# Fitting a two-helix minibinder to HycI

How can a small protein cover a greasy patch while satisfying the charges around it? This site on the hydrogenase maturation peptidase HycI, from an unclassified Candidatus Omnitrophota bacterium, mixes nonpolar side chains, histidines, exposed loop backbone and charges of both signs. Burying nonpolar surface generally pays, whereas burying a polar group without a partner costs.

Target sequence: MSNLLTAEIDDLLKPAAALTVIICVGNTLRSDDGVGPYIASYLSNSKLLAVIDAGYNPENFIGEAAGLKPGRIVIIDAADFGGKAGEVKVINEGDIPGASLSTHAIPLKVIYHILKEDTASEIKFIGIQPKEVRHGECLSPEVRAAADKIITKIKKEFTDA

Starting 63-residue binder: MLTEEERRFEEAEEQIREMARKAAELLDAFKAEEERLKGMPNGKELAKAAYRQFRAQLRALFQ

Co-folded model of the target and the binder:
Amino acid sequence: MSNLLTAEIDDLLKPAAALTVIICVGNTLRSDDGVGPYIASYLSNSKLLAVIDAGYNPENFIGEAAGLKPGRIVIIDAADFGGKAGEVKVINEGDIPGASLSTHAIPLKVIYHILKEDTASEIKFIGIQPKEVRHGECLSPEVRAAADKIITKIKKEFTDA
Amino acid sequence: MLTEEERRFEEAEEQIREMARKAAELLDAFKAEEERLKGMPNGKELAKAAYRQFRAQLRALFQ
């Protein structure tokens, strides 16, 4: 039942001294794997926030993110880290699954590594534990609830930032 | 069992998984080469070249 955001997650979803880029990754045709695009669809850029809904070609969105020269890049995607459905966790580089449950064409570990090589930014991965990733266009209730908390937190914290 | 729409979706998904697998393999190969090069004279310059090759291979994969 407890899908509360941790203090670590909350800290990543509020303004820092420099620009924060949030890259939302996912596939809207794979049930809970659509959580990233869902989050992106409810967010707008602000003074200290840029939101990128990742596309198919990694050079496009990686180049866009790197070109903004952010202090921090936060990648949001569905990730199977063995948690409860809708659980939200910061995933460190060594813990990024080699075989992503999210079947987005661009493996998260590849995106993460390229951004580490191409930028001086702090790079963090926020994973949302999916319930269902089969063909389908709807988020499960647990994953939608987690996404809505993230959206609400970002909107509240980055208003006027 | 599977409808035609579901079958086409699963075929497209398999192609996506194949590309993801290949991308992960390219990364693994680069990281292994980077580690091997650490112990060599001029290893830093060779690692830069290896990274450029990895990026070119990745770009070609997603063309």

Every structure and binding verdict here comes from computation, not experiment. Mutations are always in the binder, and each design is built from, and compared with, the best design so far.

## Design 1

Q: On binder helix 1, Ile16 lies against target Thr103, His104 and Ala105, and Ala24 grazes target Pro107 and Val110. On helix 2, Arg55 pairs with target Glu59 and Asp118 and touches Ile114. Briefly: I16F/A24V/R55H and binding?

A: Predicted binding is greatly impaired, and no reliable complex emerges. The larger side chains may crowd the interface, while histidine lacks arginine's reach and dependable charge.

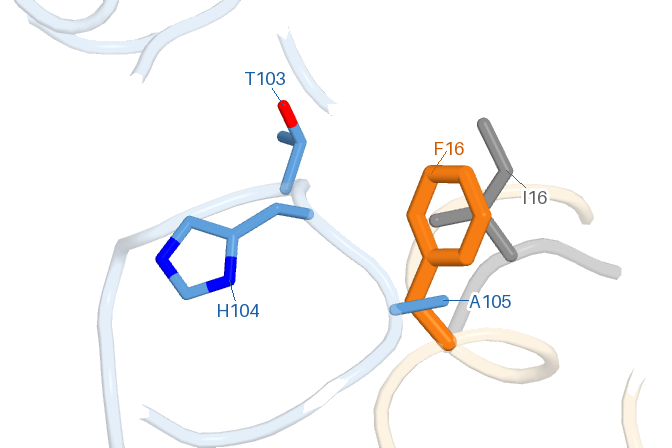
I16F beside target Thr103, His104 and Ala105, with the old side chain gray, the new one orange and target residues blue. Each close-up shows one of several predicted models, with close polar atoms joined by dashes; the discussion ignores those that don't recur across predictions.

## Design 2

Q: Binder Ala20 rests on target Pro107, and binder Glu34 sits near the like-charged target Glu117. Should A20F/E34I go into affinity maturation?

A: No; predicted binding falls sharply, with no trustworthy placement. Removing a repulsion ought to help, so suspicion falls on fitting a ring into alanine's space.

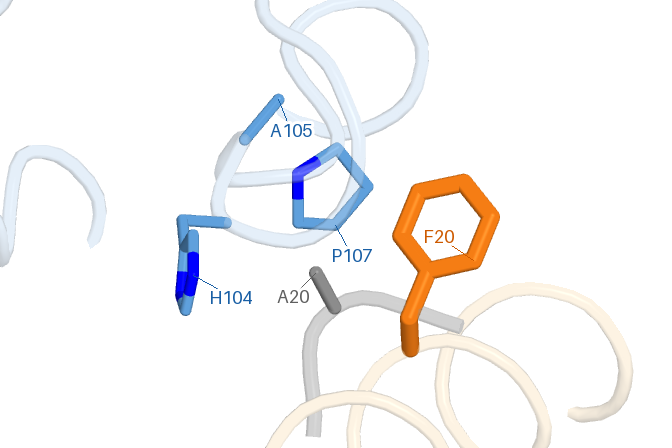
A20F near target His104, Ala105 and Pro107.

## Design 3

Q: On binder helix 2, Phe54 covers target Ile114 and Arg59 forms a salt bridge with target Glu59. If we make F54D/R59K, do we lose affinity?

A: Yes, predicted affinity drops steeply, and the docking becomes uncertain. Lysine keeps the charge, so an aspartate facing nonpolar surface is the likelier problem.

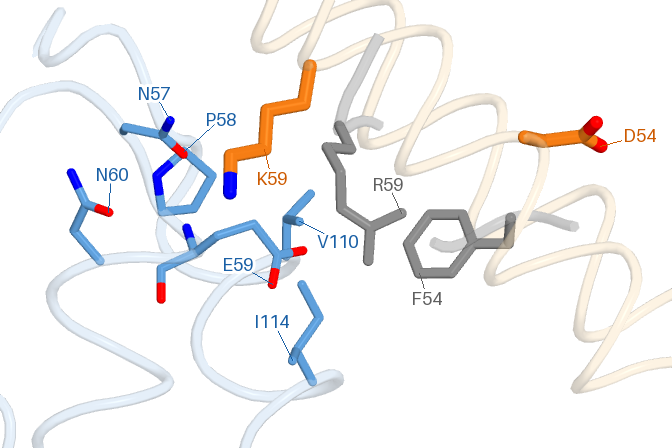
F54D/R59K laid over the earlier pose, near target Glu59, Val110 and Ile114.

## Design 4

Q: Binder Ala23 brushes target Pro107 and Val110; binder Tyr51 leans on target Glu117 and hydrogen-bonds to Asp118. What does A23G/Y51H do to binding?

A: It greatly weakens it in the model. His51 keeps target Glu117 but hydrogen-bonds to His113 instead of Asp118, and the binder's Arg55 bridge to target Glu59 disappears. Histidine may be too short, and glycine, now brushing only Val110, may loosen the helix.

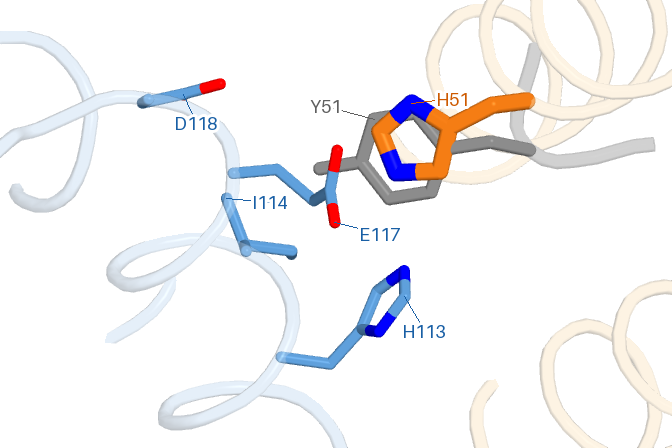
Y51H among target His113, Ile114, Glu117 and Asp118.

## Design 5

Q: Binder Glu13 pairs with target Arg30, and binder Phe62 nestles against target Tyr56, Pro58, Ala105 and Ile106. Is E13K/F62I worth taking forward?

A: No; predicted binding is far weaker, without a dependable pose. Lys13 would face another positive charge, a plausible cause, though losing the ring may also matter.

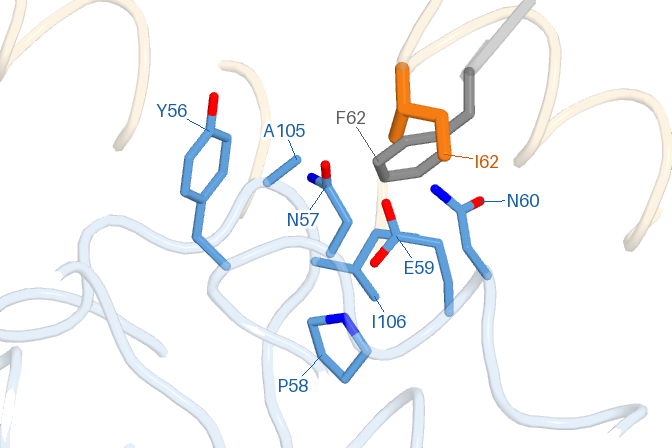
F62I near target Tyr56, Pro58, Ala105 and Ile106.

## Design 6

Q: Midway along binder helix 1, Leu27 touches target Lys109, Val110 and His113, and Asp28 pairs with that lysine. Does L27I/D28T cost affinity?

A: Yes, a great deal by prediction, and the binder finds no convincing position. Threonine gives up the charge, and both replacements branch next to the backbone, which helices tend to dislike.

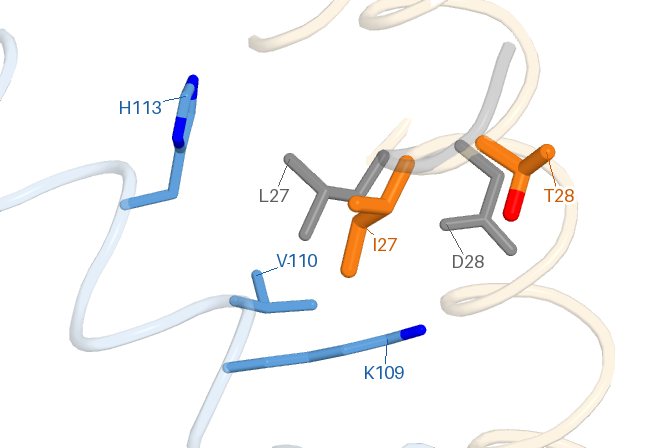
L27I/D28T laid over the earlier pose, beside target Lys109, Val110 and His113.

## Design 7

Q: Binder Ala20 meets target Pro107, and binder Lys31 lies along target His113. Briefly: A20S/K31L and binding?

A: Predicted binding improves, and both mutations are carried forward. Each keeps its partner, so the contacts do not explain the gain. Serine stays small, and leucine may cover the histidine ring better without putting a charge near target Lys109.

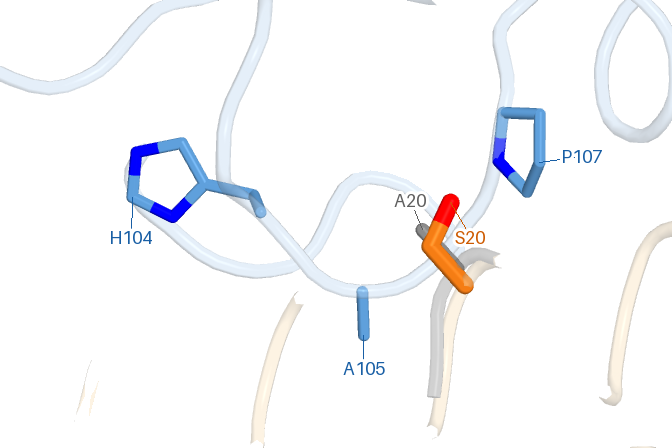
A20S beside target His104, Ala105 and Pro107.

## Design 8

Q: Binder Glu10 grazes target Arg30, binder Leu31 touches target His113, and binder Arg55 reaches target Glu59, Ile114 and Asp118. Should E10D/L31M/R55V advance?

A: No; it seems to undermine modelled binding severely. Asp10 and Met31 keep their contacts, but Val55 holds nothing and binder Phe54 leaves target Ile114. The lost salt bridges look most responsible.

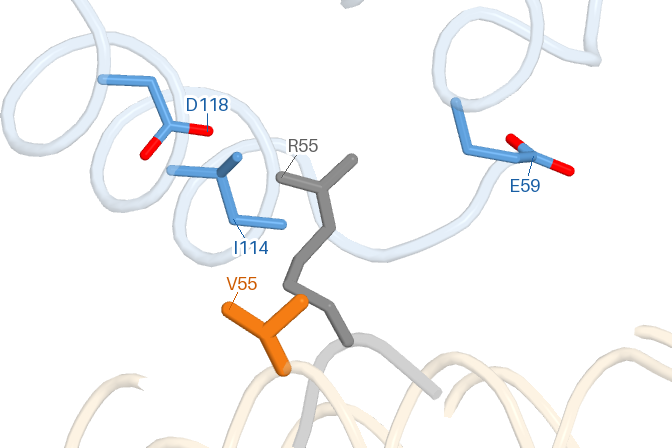
R55V with target Glu59, Ile114 and Asp118.

## Design 9

Q: Binder Leu27 sits against target Lys109, Val110 and His113, sharing the histidine with binder Leu31. If we make L27K/L31F, does affinity suffer?

A: Yes, predicted affinity plunges, leaving no credible complex. Lys27 would bring positive charge beside the target's lysine, and phenylalanine may be too bulky.

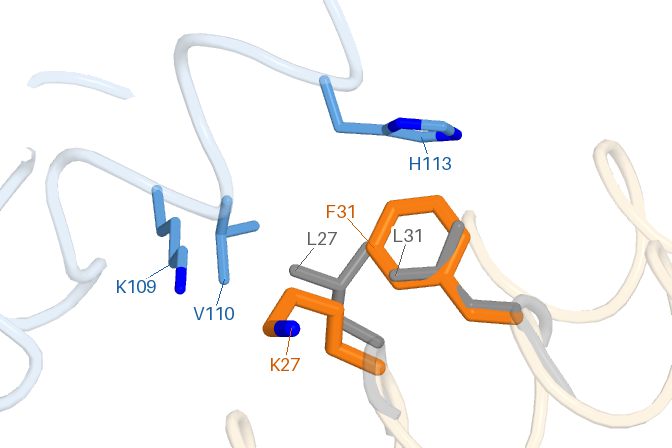
L27K/L31F laid over the earlier pose, facing target Lys109, Val110 and His113.

## Design 10

Q: Binder Glu13 pairs with target Arg30 and now hydrogen-bonds to target Asn27; binder Ala23 skims target Pro107 and Val110. How does E13Q/A23L affect binding?

A: It impairs predicted binding. Gln13 keeps the hydrogen bond but loses the salt bridge. Leu23 reaches target Ile106 and Pro107, while binder Phe62 leaves target Ala105. As with E13K, the missing negative charge may matter, though crowding is also possible.

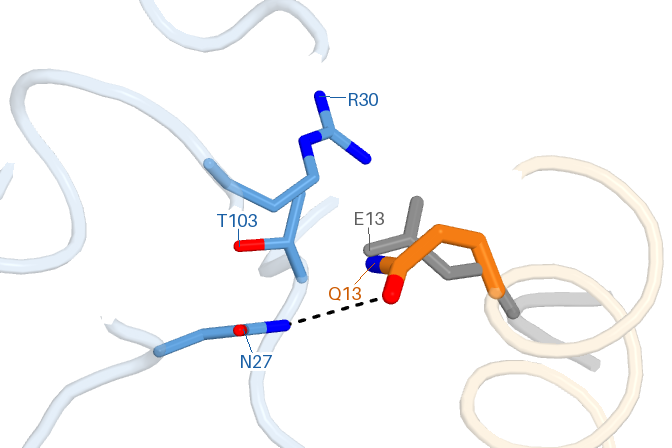
E13Q near target Asn27, Arg30 and Thr103.

## Design 11

Q: Binder Ile16 touches target His104 and Ala105, binder Met19 grazes that alanine, and binder Glu34 faces target Glu117. Should I16N/M19I/E34K go into affinity maturation?

A: Yes; it seems to boost computed binding, and all three are kept. Asn16 hydrogen-bonds to the backbone of target Thr103, Ile19 settles on Ala105, and Lys34 turns repulsion into a salt bridge with Glu117. Binder Phe30 also reaches that glutamate. These gains apparently outweigh binder Phe54 and Arg55 losing target Ile114 and Glu59, respectively.

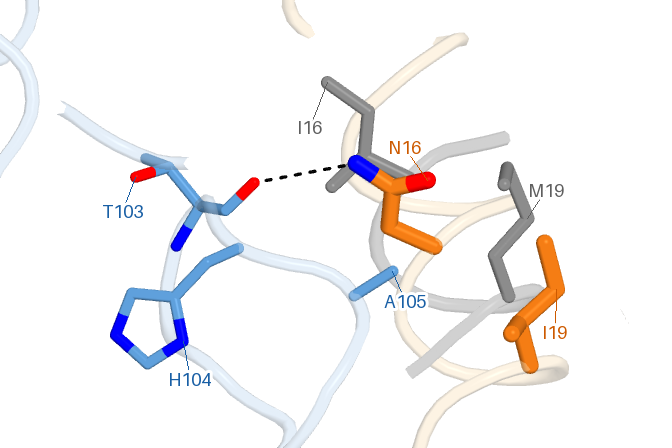
I16N/M19I along target Thr103, His104 and Ala105.

## Design 12

Q: Binder Arg7 and Arg17, on helix 1, and Met40, in the connecting loop, have no lasting hold on the target. Do we lose affinity with R7E/R17F/M40Q?

A: No, predicted affinity is about the same, and the mutations are not adopted. Only Phe17 finds a partner, target Leu101, while binder Leu58 loses target Val110. The two changes may cancel.

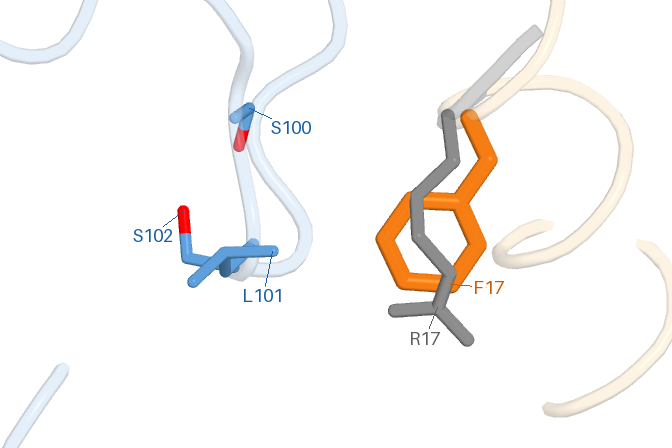
R17F near target Ser100, Leu101 and Ser102.

## Design 13

Q: Binder Phe9 lies against target Leu29, Arg30 and His135, and binder Phe62 against target Ala105 and Ile106. Briefly: F9M/F62K and binding?

A: Predicted binding improves, and both mutations stay. Met9 keeps the same partners, and binder Glu10 gains a hydrogen bond to target His135. Lys62 still touches target Ile106 and adds a salt bridge with Glu59. Flexible methionine may let helix 1 settle, while lysine offers both a hydrocarbon stem and a charged tip.

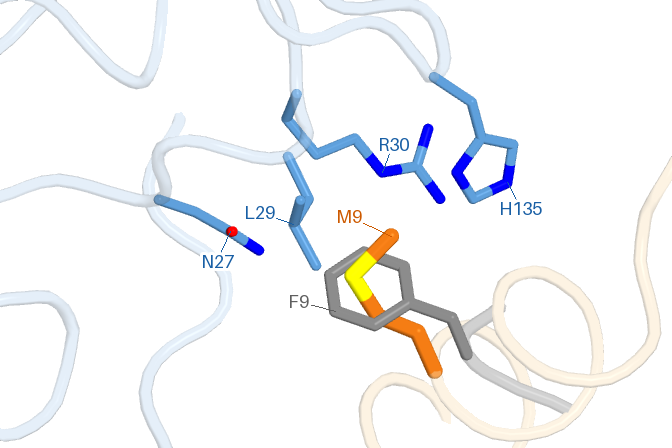
F9M among target Asn27, Leu29, Arg30 and His135.

## Design 14

Q: Leu2, in the binder's opening loop, touches target His135, and binder Leu31 covers target His113. Does L2A/L31A belong in the next round?

A: No; it seems to weaken modelled binding. Neither alanine keeps hold of its histidine, and binder Glu10 loses target Arg30 and His135. A methyl group is probably too short at one or both positions.

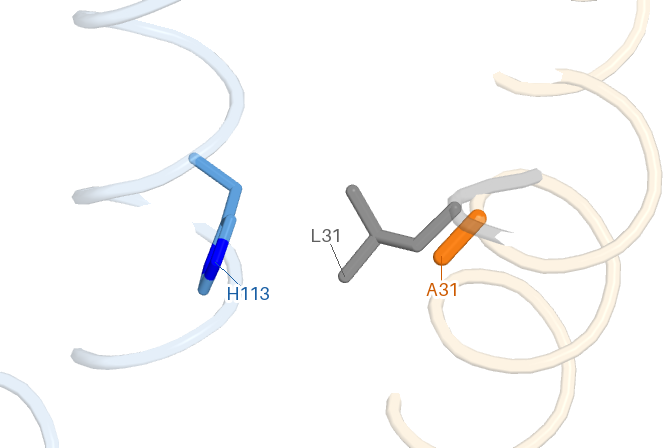
L31A opposite target His113.

## Design 15

Q: Binder Glu10 pairs with target Arg30 and hydrogen-bonds to His135; binder Lys62 pairs with target Glu59 and touches Ile106. If we make E10Y/K62Y, do we lose affinity?

A: Yes, predicted affinity falls. Tyr10 finds no stable partner, and Tyr62 rests on target Ala105 and Ile106. The rings apparently cannot make up for the lost salt bridges.

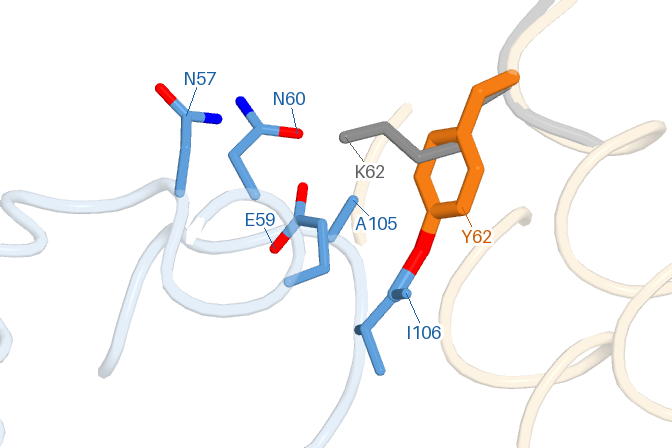
K62Y near target Glu59, Ala105 and Ile106.

## Design 16

Q: Binder Gln15, on helix 1, and Leu46, on helix 2, do not consistently touch the target. What does Q15R/L46R do to binding?

A: It has essentially no predicted effect and is not kept. Neither arginine engages the target, so the added charges probably have little to act on.

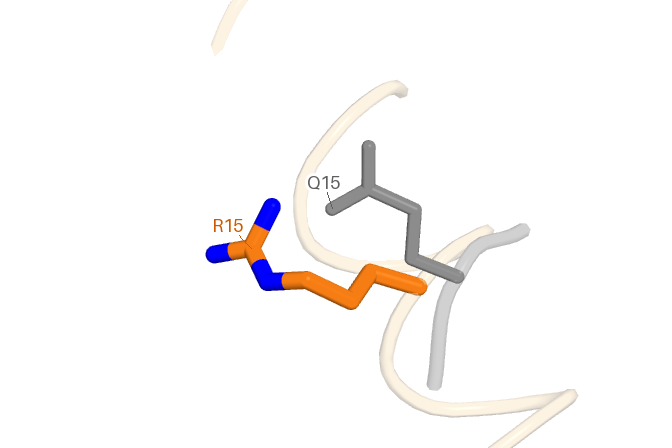
Q15R, with no target residue close enough to be drawn.

## Design 17

Q: Binder Glu10 holds target Arg30 and His135, binder Asn16 bonds to the backbone of target Thr103 beside His104 and Ala105, and binder Glu25 has no regular partner. Should E10T/N16D/E25P advance?

A: No; predicted binding declines. Thr10 loses its partners, and Asp16 keeps only target Ala105, perhaps because it lacks asparagine's hydrogen-bond donor. Pro25 stays off the target but could kink helix 1.

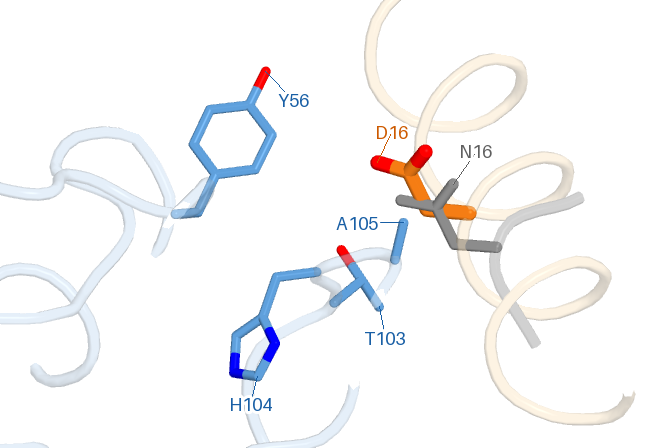
N16D beside target Thr103, His104 and Ala105.

## Design 18

Q: Early in binder helix 1, Glu6 touches target His135; on helix 2, Arg55 lies over target Ile114 and pairs with Asp118. Does E6A/R55A cost affinity?

A: Yes, predicted affinity drops. Both alanines lose contact, and binder Glu10 releases target Arg30 and His135. Binder Leu58 picks up target Ile114, apparently too little compensation for the lost salt bridges.

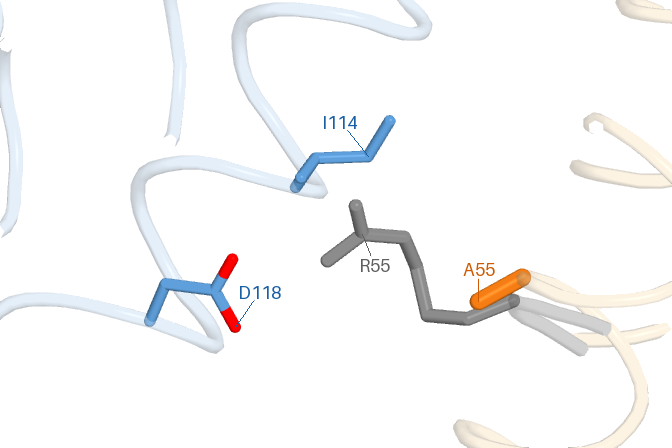
E6A/R55A is represented by R55A, beside target Ile114 and Asp118.

## What this target wants

Design 13 is the best overall. It carries F9M/I16N/M19I/A20S/K31L/E34K/F62K, has a confidently modelled interface, and is predicted to bind far better than the start.

Final sequence: MLTEEERRMEEAEEQNREISRKAAELLDAFLAEKERLKGMPNGKELAKAAYRQFRAQLRALKQ

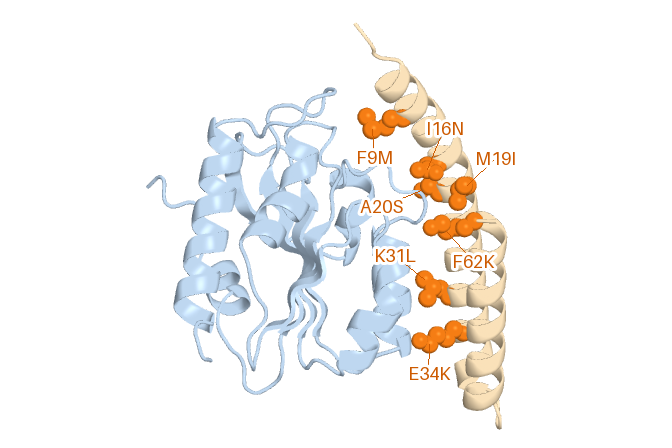
The final complex, with the target pale blue, the binder pale orange and side chains that differ from the start as orange spheres.

Mutations always came in groups, so each position's preference is an inference. The predictions favor matched charges: binder Glu10 and Glu13 for target Arg30, binder Lys34 for target Glu117, binder Arg55 for target Asp118, and binder Lys62 for target Glu59. Binder Tyr51 adds hydrogen bonds to target Asp118 and the Ile114 backbone.

Along the target loop from Thr103 to Pro107, they favor a neutral amide at binder position 16, isoleucine at 19, and a small residue at 20, where serine's backbone bonds to that of target Ala105. Nonpolar cover comes from binder Leu27, Leu31 and Leu58 over target Val110 and His113, and from binder Met9, which joins Leu2 and Glu6 around target His135.

The predictions argue against aromatic rings at binder positions 16 and 20, positive charge at 13 or 27, an acid at 54, and trimming side chains that reach the target's histidines or acids. Every design that replaced Glu10, Glu13 or Arg55 fared worse, so those are the first residues to preserve.